How does an antibody grip a surface where charged, polar and greasy groups lie side by side? Our site, on a lactococcin 972 family bacteriocin from Streptomyces, spreads two carboxylates, a glutamine, an exposed tryptophan and several valines across strands and loops. Covering the hydrocarbon is favorable, but each polar group that loses water needs a new partner.

Here is the target: MVAINIDGSSPVRPLTVKDVGGGTWSYGTTLSGTTKTCYSNYIHQSKEHSATAKMADYSKKVTEVAGVWANAKVGASPGSTCYTYWATY

And here is the starting antibody Fv: VH: QVQLQQSDAELVKPGASVKISCKASGYTFINYSIHWAKQKPEQGLEWIGYIFPLNDNTKYNEKFKGKATLTADKSSSTAYMQLNSLTSEDSAVYFCKRNPDGHWGQGTTLTVSS VL: DIQMTQSPASLSVSVGETVTITCRASENIRNRLAWYQQKQGKSPQLLVYAASKLADGVPSRFSGSGSGTQYSLKINSLQSEDFGSYYCQHYYDLPWTFGGGTRLEIK

Modelled complex:
Amino acid sequence: MVAINIDGSSPVRPLTVKDVGGGTWSYGTTLSGTTKTCYSNYIHQSKEHSATAKMADYSKKVTEVAGVWANAKVGASPGSTCYTYWATY
Amino acid sequence: QVQLQQSDAELVKPGASVKISCKASGYTFINYSIHWAKQKPEQGLEWIGYIFPLNDNTKYNEKFKGKATLTADKSSSTAYMQLNSLTSEDSAVYFCKRNPDGHWGQGTTLTVSS
Amino acid sequence: DIQMTQSPASLSVSVGETVTITCRASENIRNRLAWYQQKQGKSPQLLVYAASKLADGVPSRFSGSGSGTQYSLKINSLQSEDFGSYYCQHYYDLPWTFGGGTRLEIK
């Protein structure tokens, strides 16, 4: 499943938490100094699953077994758009 | 160090209800689901269900729907299992367990006797 | 539901012997298989997860193997502290189910 975070200019955006695909997904951006960080965290209690964070030319996908948080993050300049994804298998 | 401390053994009459507690310490309670299992004497284990304290999501083995109700109290880091309409078939040791690793509570013995 | 068939139900063996316990799943569980040891009056203790990975602190005389629907736990050079009950459990899908157990007794 694909979700795209359209980043505004605010450096303080709370992580969004919602139930999707039978699991729990927490994603968003933060800003510290000159680095924007793109997060995607996903947990499914009964299926193998993954979380992906992409921003600029950086991409991180983390795959985990049921019951373990998959935590993915990447950093880039503040003008970059953060794309976040989750999947189950 | 991760610990799951369960409430004391219970002796109850048929038709009653019981609420077993599982107090967690040594970790961030809301980040892990708590699973519950039943073990009758000289028999194997049965999975009952889980609760995820972050959002109170639950899932039950169909066999235990209506029998068991799982809740969690974030402020006390405690998971609970209520068992309703007790019969002698509910006499067992009940365990809580943190998923996904191997941290188990010590077990709570329930005896249902007329 | 996925059924786990565990054998043997009991074994009587001597210290120093090698023991193999087996579990058969009714469908492919893709190595989502754990082995537990349970001493009388105690909670289960994780020995092996992911079919073949030893949990922290577990002696190397324990090993897990298998894939698909067939899995085994092997105990080399059995020690006196190894007596007790052993259970396999799949965690591939819900509901989780356990094998019927193997009681390992001193001869």

The structures and every rise or fall in binding are computed, and none has been checked by experiment. Numbering runs sequentially along each chain, and residues without a heavy-chain or light-chain label belong to the target. Each step modifies the template, our best design so far.

We begin with heavy-chain N31I, F52Y and L54H, and predicted affinity is far lower. All three original residues touch Trp69, the asparagine through a backbone hydrogen bond, and the phenylalanine also meets Ile43. The variant has no reliable pose, though extra polarity at this greasy patch is a plausible cause.

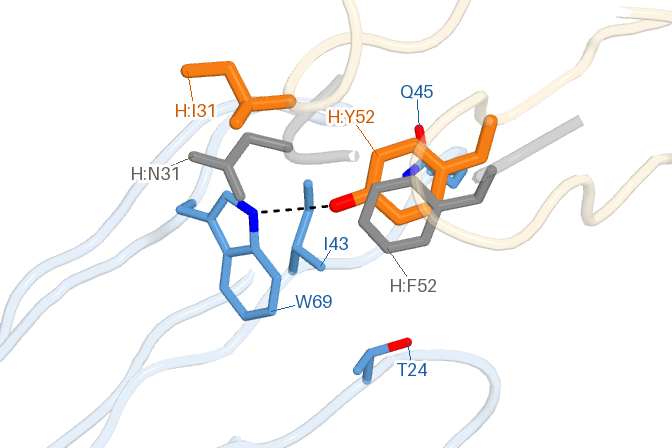
Heavy-chain F52Y and N31I near Ile43 and Trp69, with old side chains gray, new ones orange and target residues blue. Only one of the repeated predictions is pictured each time, with dashes for its possible hydrogen bonds; only those that persist from model to model count as bonds in the text.

Step two combines heavy-chain N99I and D101Y with light-chain A50R, and scores level with the template. The isoleucine rests against Gly67, the tyrosine finds no steady partner, and the arginine pairs with Glu48. Light-chain Trp96 reaches Ser46, but heavy-chain Pro100 loses Gly67. Gains and costs may cancel, and the template stays.

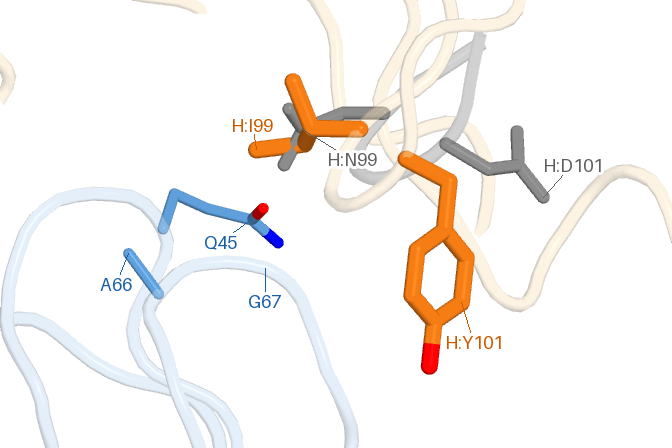
Heavy-chain N99I and D101Y near Gln45, Ala66 and Gly67.

Heavy-chain F52N, on its own, is expected to hurt badly. The model cannot place this variant with confidence, but a small amide presumably cannot cover Ile43 and Trp69 as the phenyl ring in CDR-H2 does.

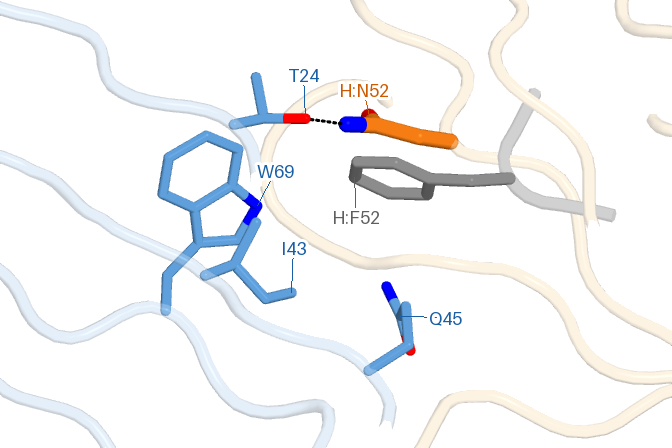
Heavy-chain F52N near Ile43 and Trp69.

With heavy-chain S33D and F52H, the design scores far below the template, and no dependable pose emerges. The serine's hydrogen bond to Gln45 must now be made by a carboxylate, which is costly to bury, while the phenyl becomes a more polar ring. Either could be responsible.

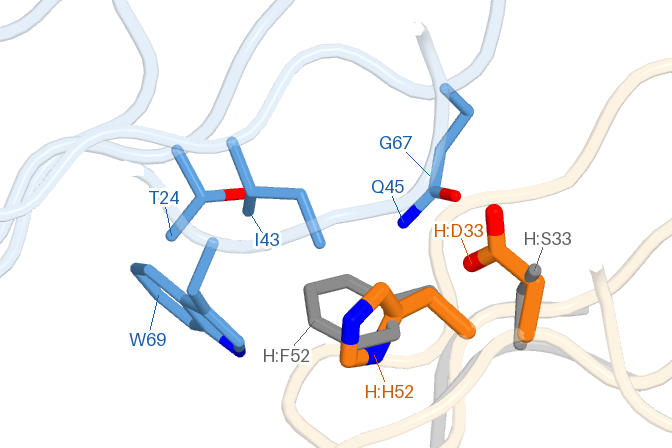
Heavy-chain F52H and S33D near Ile43, Gln45 and Trp69, laid onto the template's pose.

Next come heavy-chain L54S, N57D and N99L, and predicted affinity drops sharply. The pose is uncertain, so we reason from the template. Serine offers Trp69 less surface than leucine does, and the new aspartate could repel Asp19, which heavy-chain Asn57 only grazes.

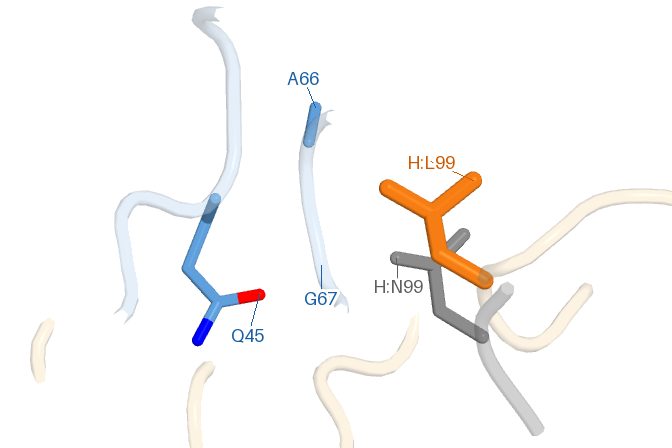
Heavy-chain N99L near Gln45, Ala66 and Gly67.

Step six, heavy-chain N55S and N57R with light-chain D93N, is expected to hurt considerably. Heavy-chain Asn55 hydrogen-bonds to Asp19 and Thr24, which serine may be too short to reach. The other two original residues make only glancing contacts, and without a credible pose we cannot divide the blame.

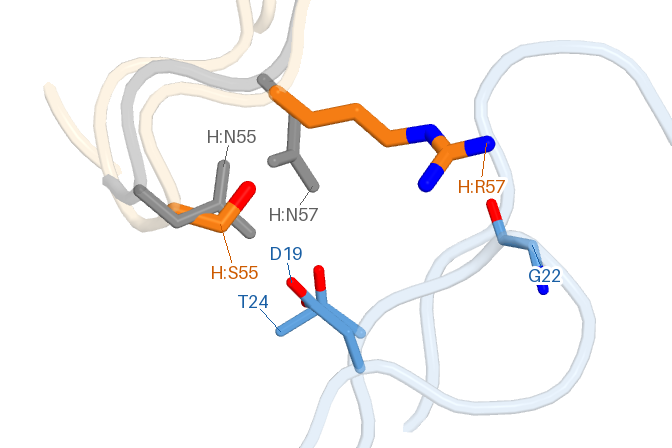
Heavy-chain N55S and N57R near Asp19 and Thr24.

Heavy-chain Y50G, N55D and N57A together score far below the template, with no convincing placement. Glycine removes the ring lying against Gln45, and aspartate turns a hydrogen-bond partner of Asp19 into a like charge.

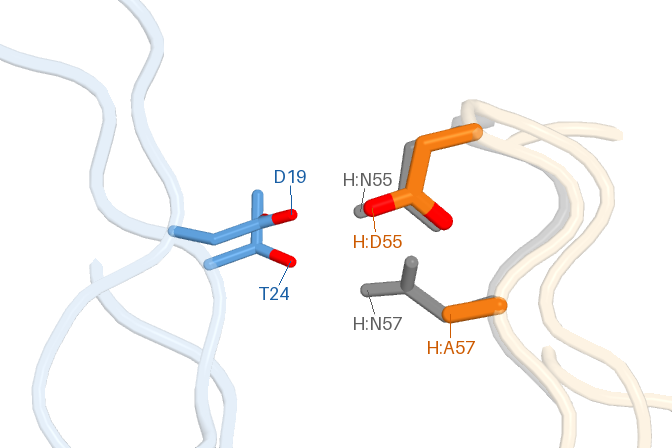
Heavy-chain N55D and N57A near Asp19 and Thr24, laid onto the template's pose.

For heavy-chain S33D with light-chain L94F, predicted affinity is much lower. The pose is unresolved. Aspartate may suit Gln45 poorly, or phenylalanine may be too bulky where leucine meets Ser46.

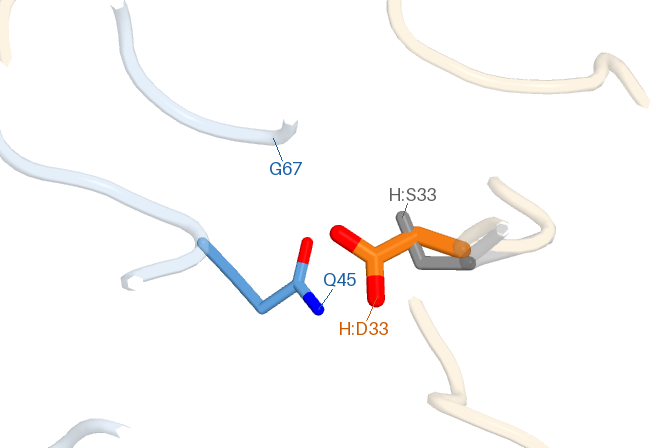
Heavy-chain S33D near Gln45 and Gly67, laid onto the template's pose.

Step nine brings heavy-chain N31F and N55R with light-chain A50R, and is expected to help. The phenylalanine keeps the backbone bond to Trp69 and adds contact with Ile6. Heavy-chain Arg55 trades the asparagine's hydrogen bonds for a salt bridge to Asp19, while lying along Val17 and Thr24. Light-chain Arg50, previously an alanine with no steady contact, joins light-chain Arg32 at Glu48. Nearby, heavy-chain Phe52 shifts from Trp69 to Gln45, and light-chain Trp96 gains Ser46.

Matching both carboxylates is an attractive explanation, though no replacement is isolated here. All three enter the template.

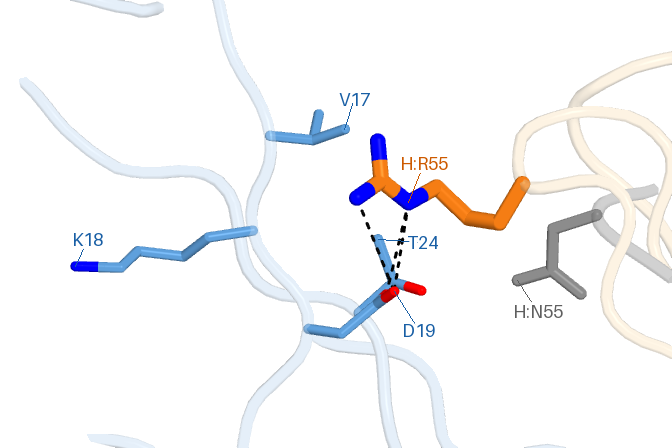
Heavy-chain N55R near Val17, Asp19 and Thr24.

Heavy-chain R55F with light-chain W96T scores far below this new template. No trustworthy pose results, but phenylalanine cannot form the salt bridge to Asp19, and threonine offers Ser46 much less surface than tryptophan.

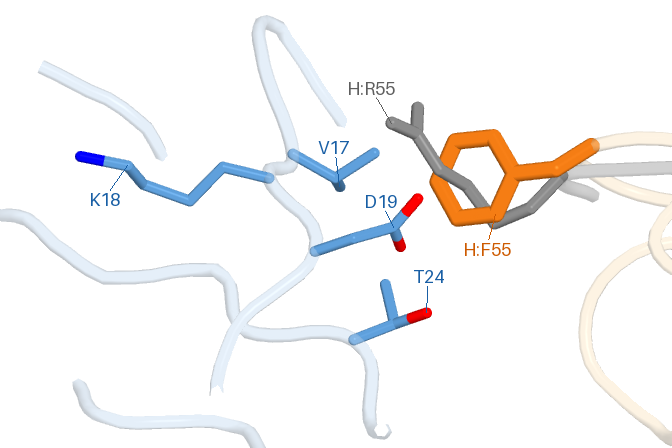
Heavy-chain R55F near Val17, Asp19 and Thr24, laid onto the template's pose.

Now take heavy-chain R55Y and P100S with light-chain Y49W: predicted affinity falls steeply. The charge facing Asp19 goes, as does the rigid proline against Val65, Gly67 and Val68, while a framework ring at the edge of Val65 grows. The variant's own contacts cannot be established.

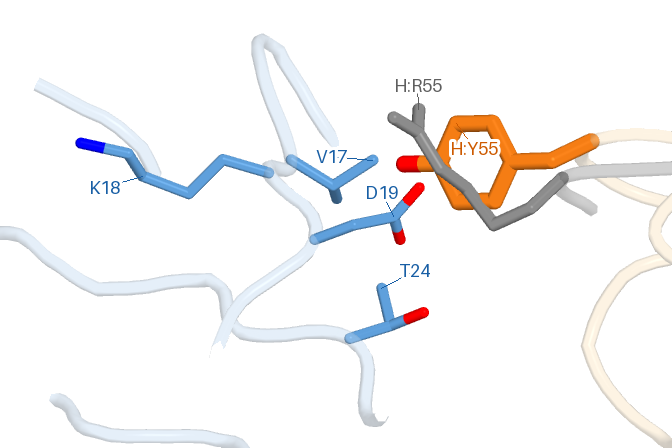
Heavy-chain R55Y near Val17, Asp19 and Thr24, laid onto the template's pose.

Heavy-chain S33T, L54I and N99L are expected to hurt a great deal. The first two keep their chemical character but add a branch near the backbone, which might disturb the fit at Gln45 and Trp69. With no settled pose, that remains conjecture.

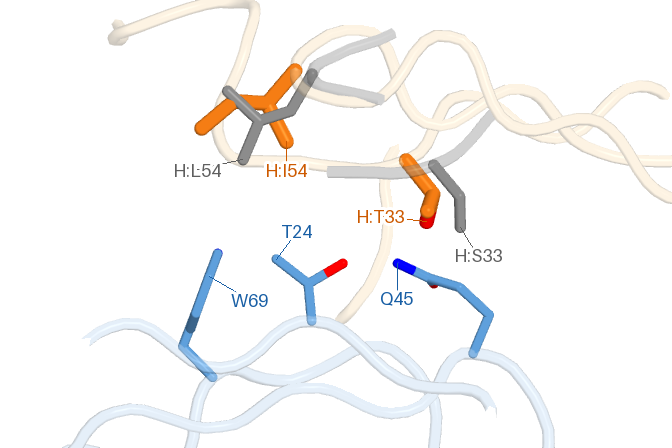
Heavy-chain L54I and S33T near Thr24, Gln45 and Trp69.

Step thirteen is heavy-chain Y32R alone, and it scores above the template. This CDR-H1 tyrosine lies against Trp69, whereas arginine hydrogen-bonds to the backbone of Gly67. A long, flexible donor seems to suit the exposed loop backbone better than the ring suits Trp69. We carry it forward.

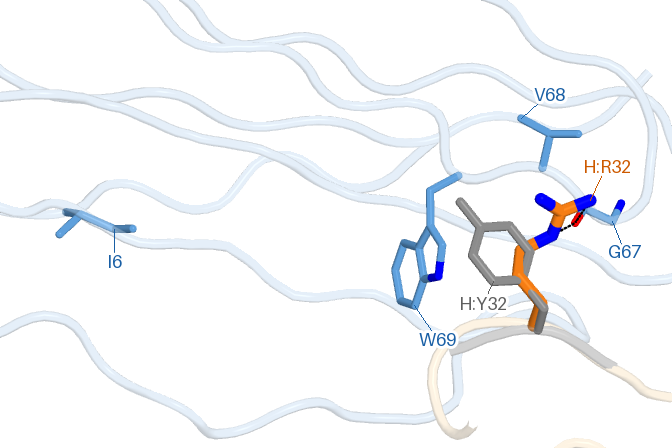
Heavy-chain Y32R near Gly67, Val68 and Trp69.

With heavy-chain L54I by itself, predicted affinity is far lower. Leucine sits firmly against Trp69, but its isomer only brushes Trp69 and Thr24. Heavy-chain Arg32 loses Gly67, heavy-chain Arg55 loses Thr24, and heavy-chain Pro100 loses Val65. New hydrogen bonds, from heavy-chain Arg55 to the Val17 backbone and heavy-chain Asn57 to Asp19, do not compensate. Shape apparently matters here even when size and greasiness are unchanged.

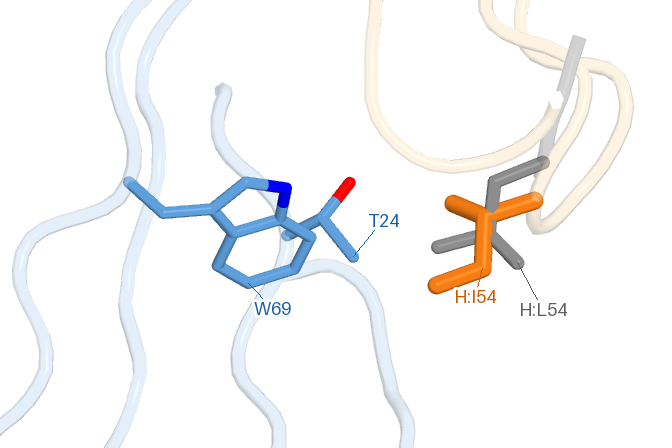
Heavy-chain L54I near Thr24 and Trp69.

Heavy-chain N57H with light-chain N31T is expected to help. Where asparagine skims Asp19 and Thr24, histidine both leans on Asp19 and hydrogen-bonds to it. The light-chain position has no steady contact before or after, so histidine is the likelier cause, though it is not tested alone. Both join the template.

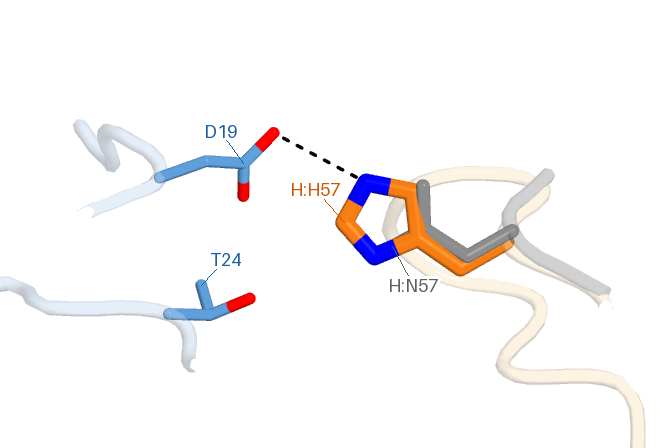
Heavy-chain N57H near Asp19 and Thr24, with the old binder laid onto the new pose.

Heavy-chain Y27F, L54I and R98K score far below the template and give no reliable pose. Of the three original residues, only the leucine steadily touches the target, at Trp69. Its replacement could suffice to explain the result, given step fourteen.

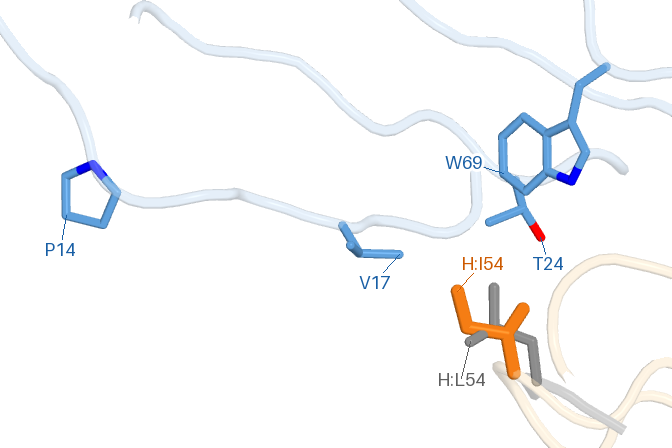
Heavy-chain L54I near Thr24 and Trp69.

Heavy-chain R32Y, R55N and P100G leave predicted affinity much lower, with the pose in doubt. Two reversions remove the arginines serving Gly67 and Asp19, while glycine takes away the ring against Val65 and Val68 and probably loosens CDR-H3.

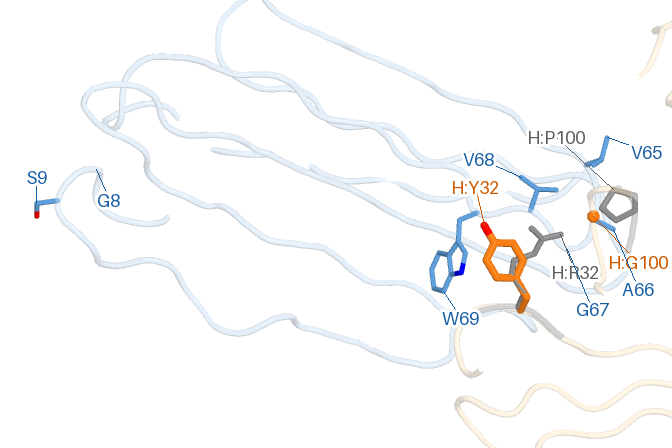
Heavy-chain P100G and R32Y near Val65, Gly67, Val68 and Trp69.

Heavy-chain F31A with N99S is expected to hurt. Alanine preserves the backbone bond to Trp69, serine stays at the fringe of Ala66 and Gly67, and heavy-chain Pro100 even regains Gly67. These contacts do not explain the decline.

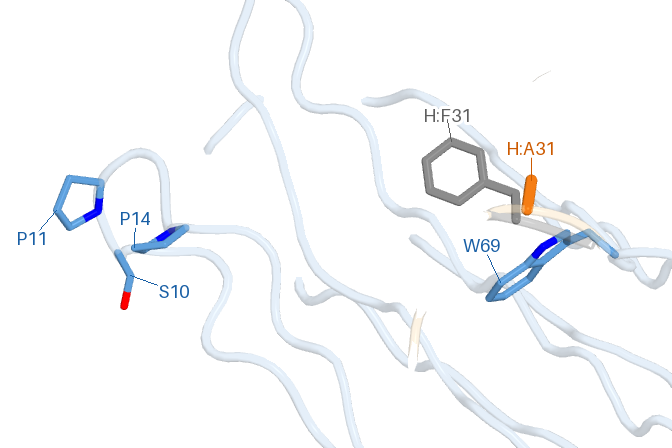
Heavy-chain F31A near Pro11, Pro14 and Trp69.

The best design is therefore the template from step fifteen, carrying heavy-chain N31F, Y32R, N55R and N57H with light-chain N31T and A50R. Its predicted affinity is far higher than the start's, and its modelled interface is moderately confident.

Here is its sequence: VH: QVQLQQSDAELVKPGASVKISCKASGYTFIFRSIHWAKQKPEQGLEWIGYIFPLRDHTKYNEKFKGKATLTADKSSSTAYMQLNSLTSEDSAVYFCKRNPDGHWGQGTTLTVSS VL: DIQMTQSPASLSVSVGETVTITCRASENIRTRLAWYQQKQGKSPQLLVYRASKLADGVPSRFSGSGSGTQYSLKINSLQSEDFGSYYCQHYYDLPWTFGGGTRLEIK

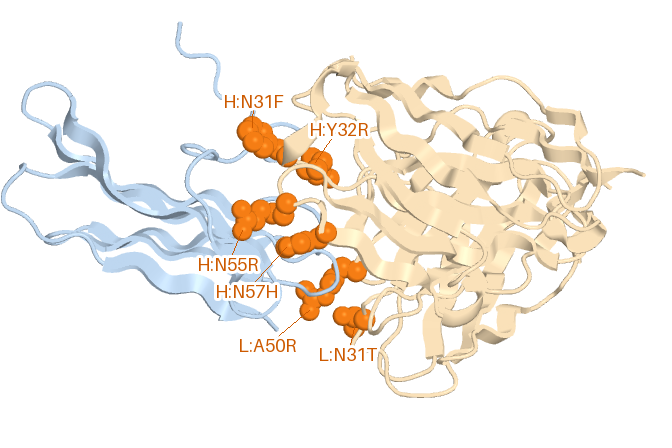
The final complex, with the target pale blue, the binder pale orange and side chains that differ from the start as orange spheres.

So what does this target want? The predictions favor positive charges and hydrogen-bond donors at its acids: heavy-chain Arg55 and His57 at Asp19, and light-chain Arg32 and Arg50 at Glu48. They also favor a long donor, heavy-chain Arg32, at the Gly67 backbone.

The packing calls for well-fitted hydrocarbon, with heavy-chain Phe52 against Thr24, Ile43 and Gln45, heavy-chain Leu54 against Trp69, and heavy-chain Pro100 against Val65 and Val68. Gln45 takes a small hydroxyl and a ring, from heavy-chain Ser33 and Tyr50. Light-chain Leu94 and Trp96 cover Ser46, and heavy-chain Phe31 bonds to Trp69 through the backbone.

The clearest things to avoid are a small polar residue at heavy-chain 52 and isoleucine at heavy-chain 54, each tested alone. More tentatively, since these come only in combinations, the predictions disfavor acids facing Asp19 or Gln45, aromatic substitutes for heavy-chain Arg55, and loss of the CDR-H3 proline.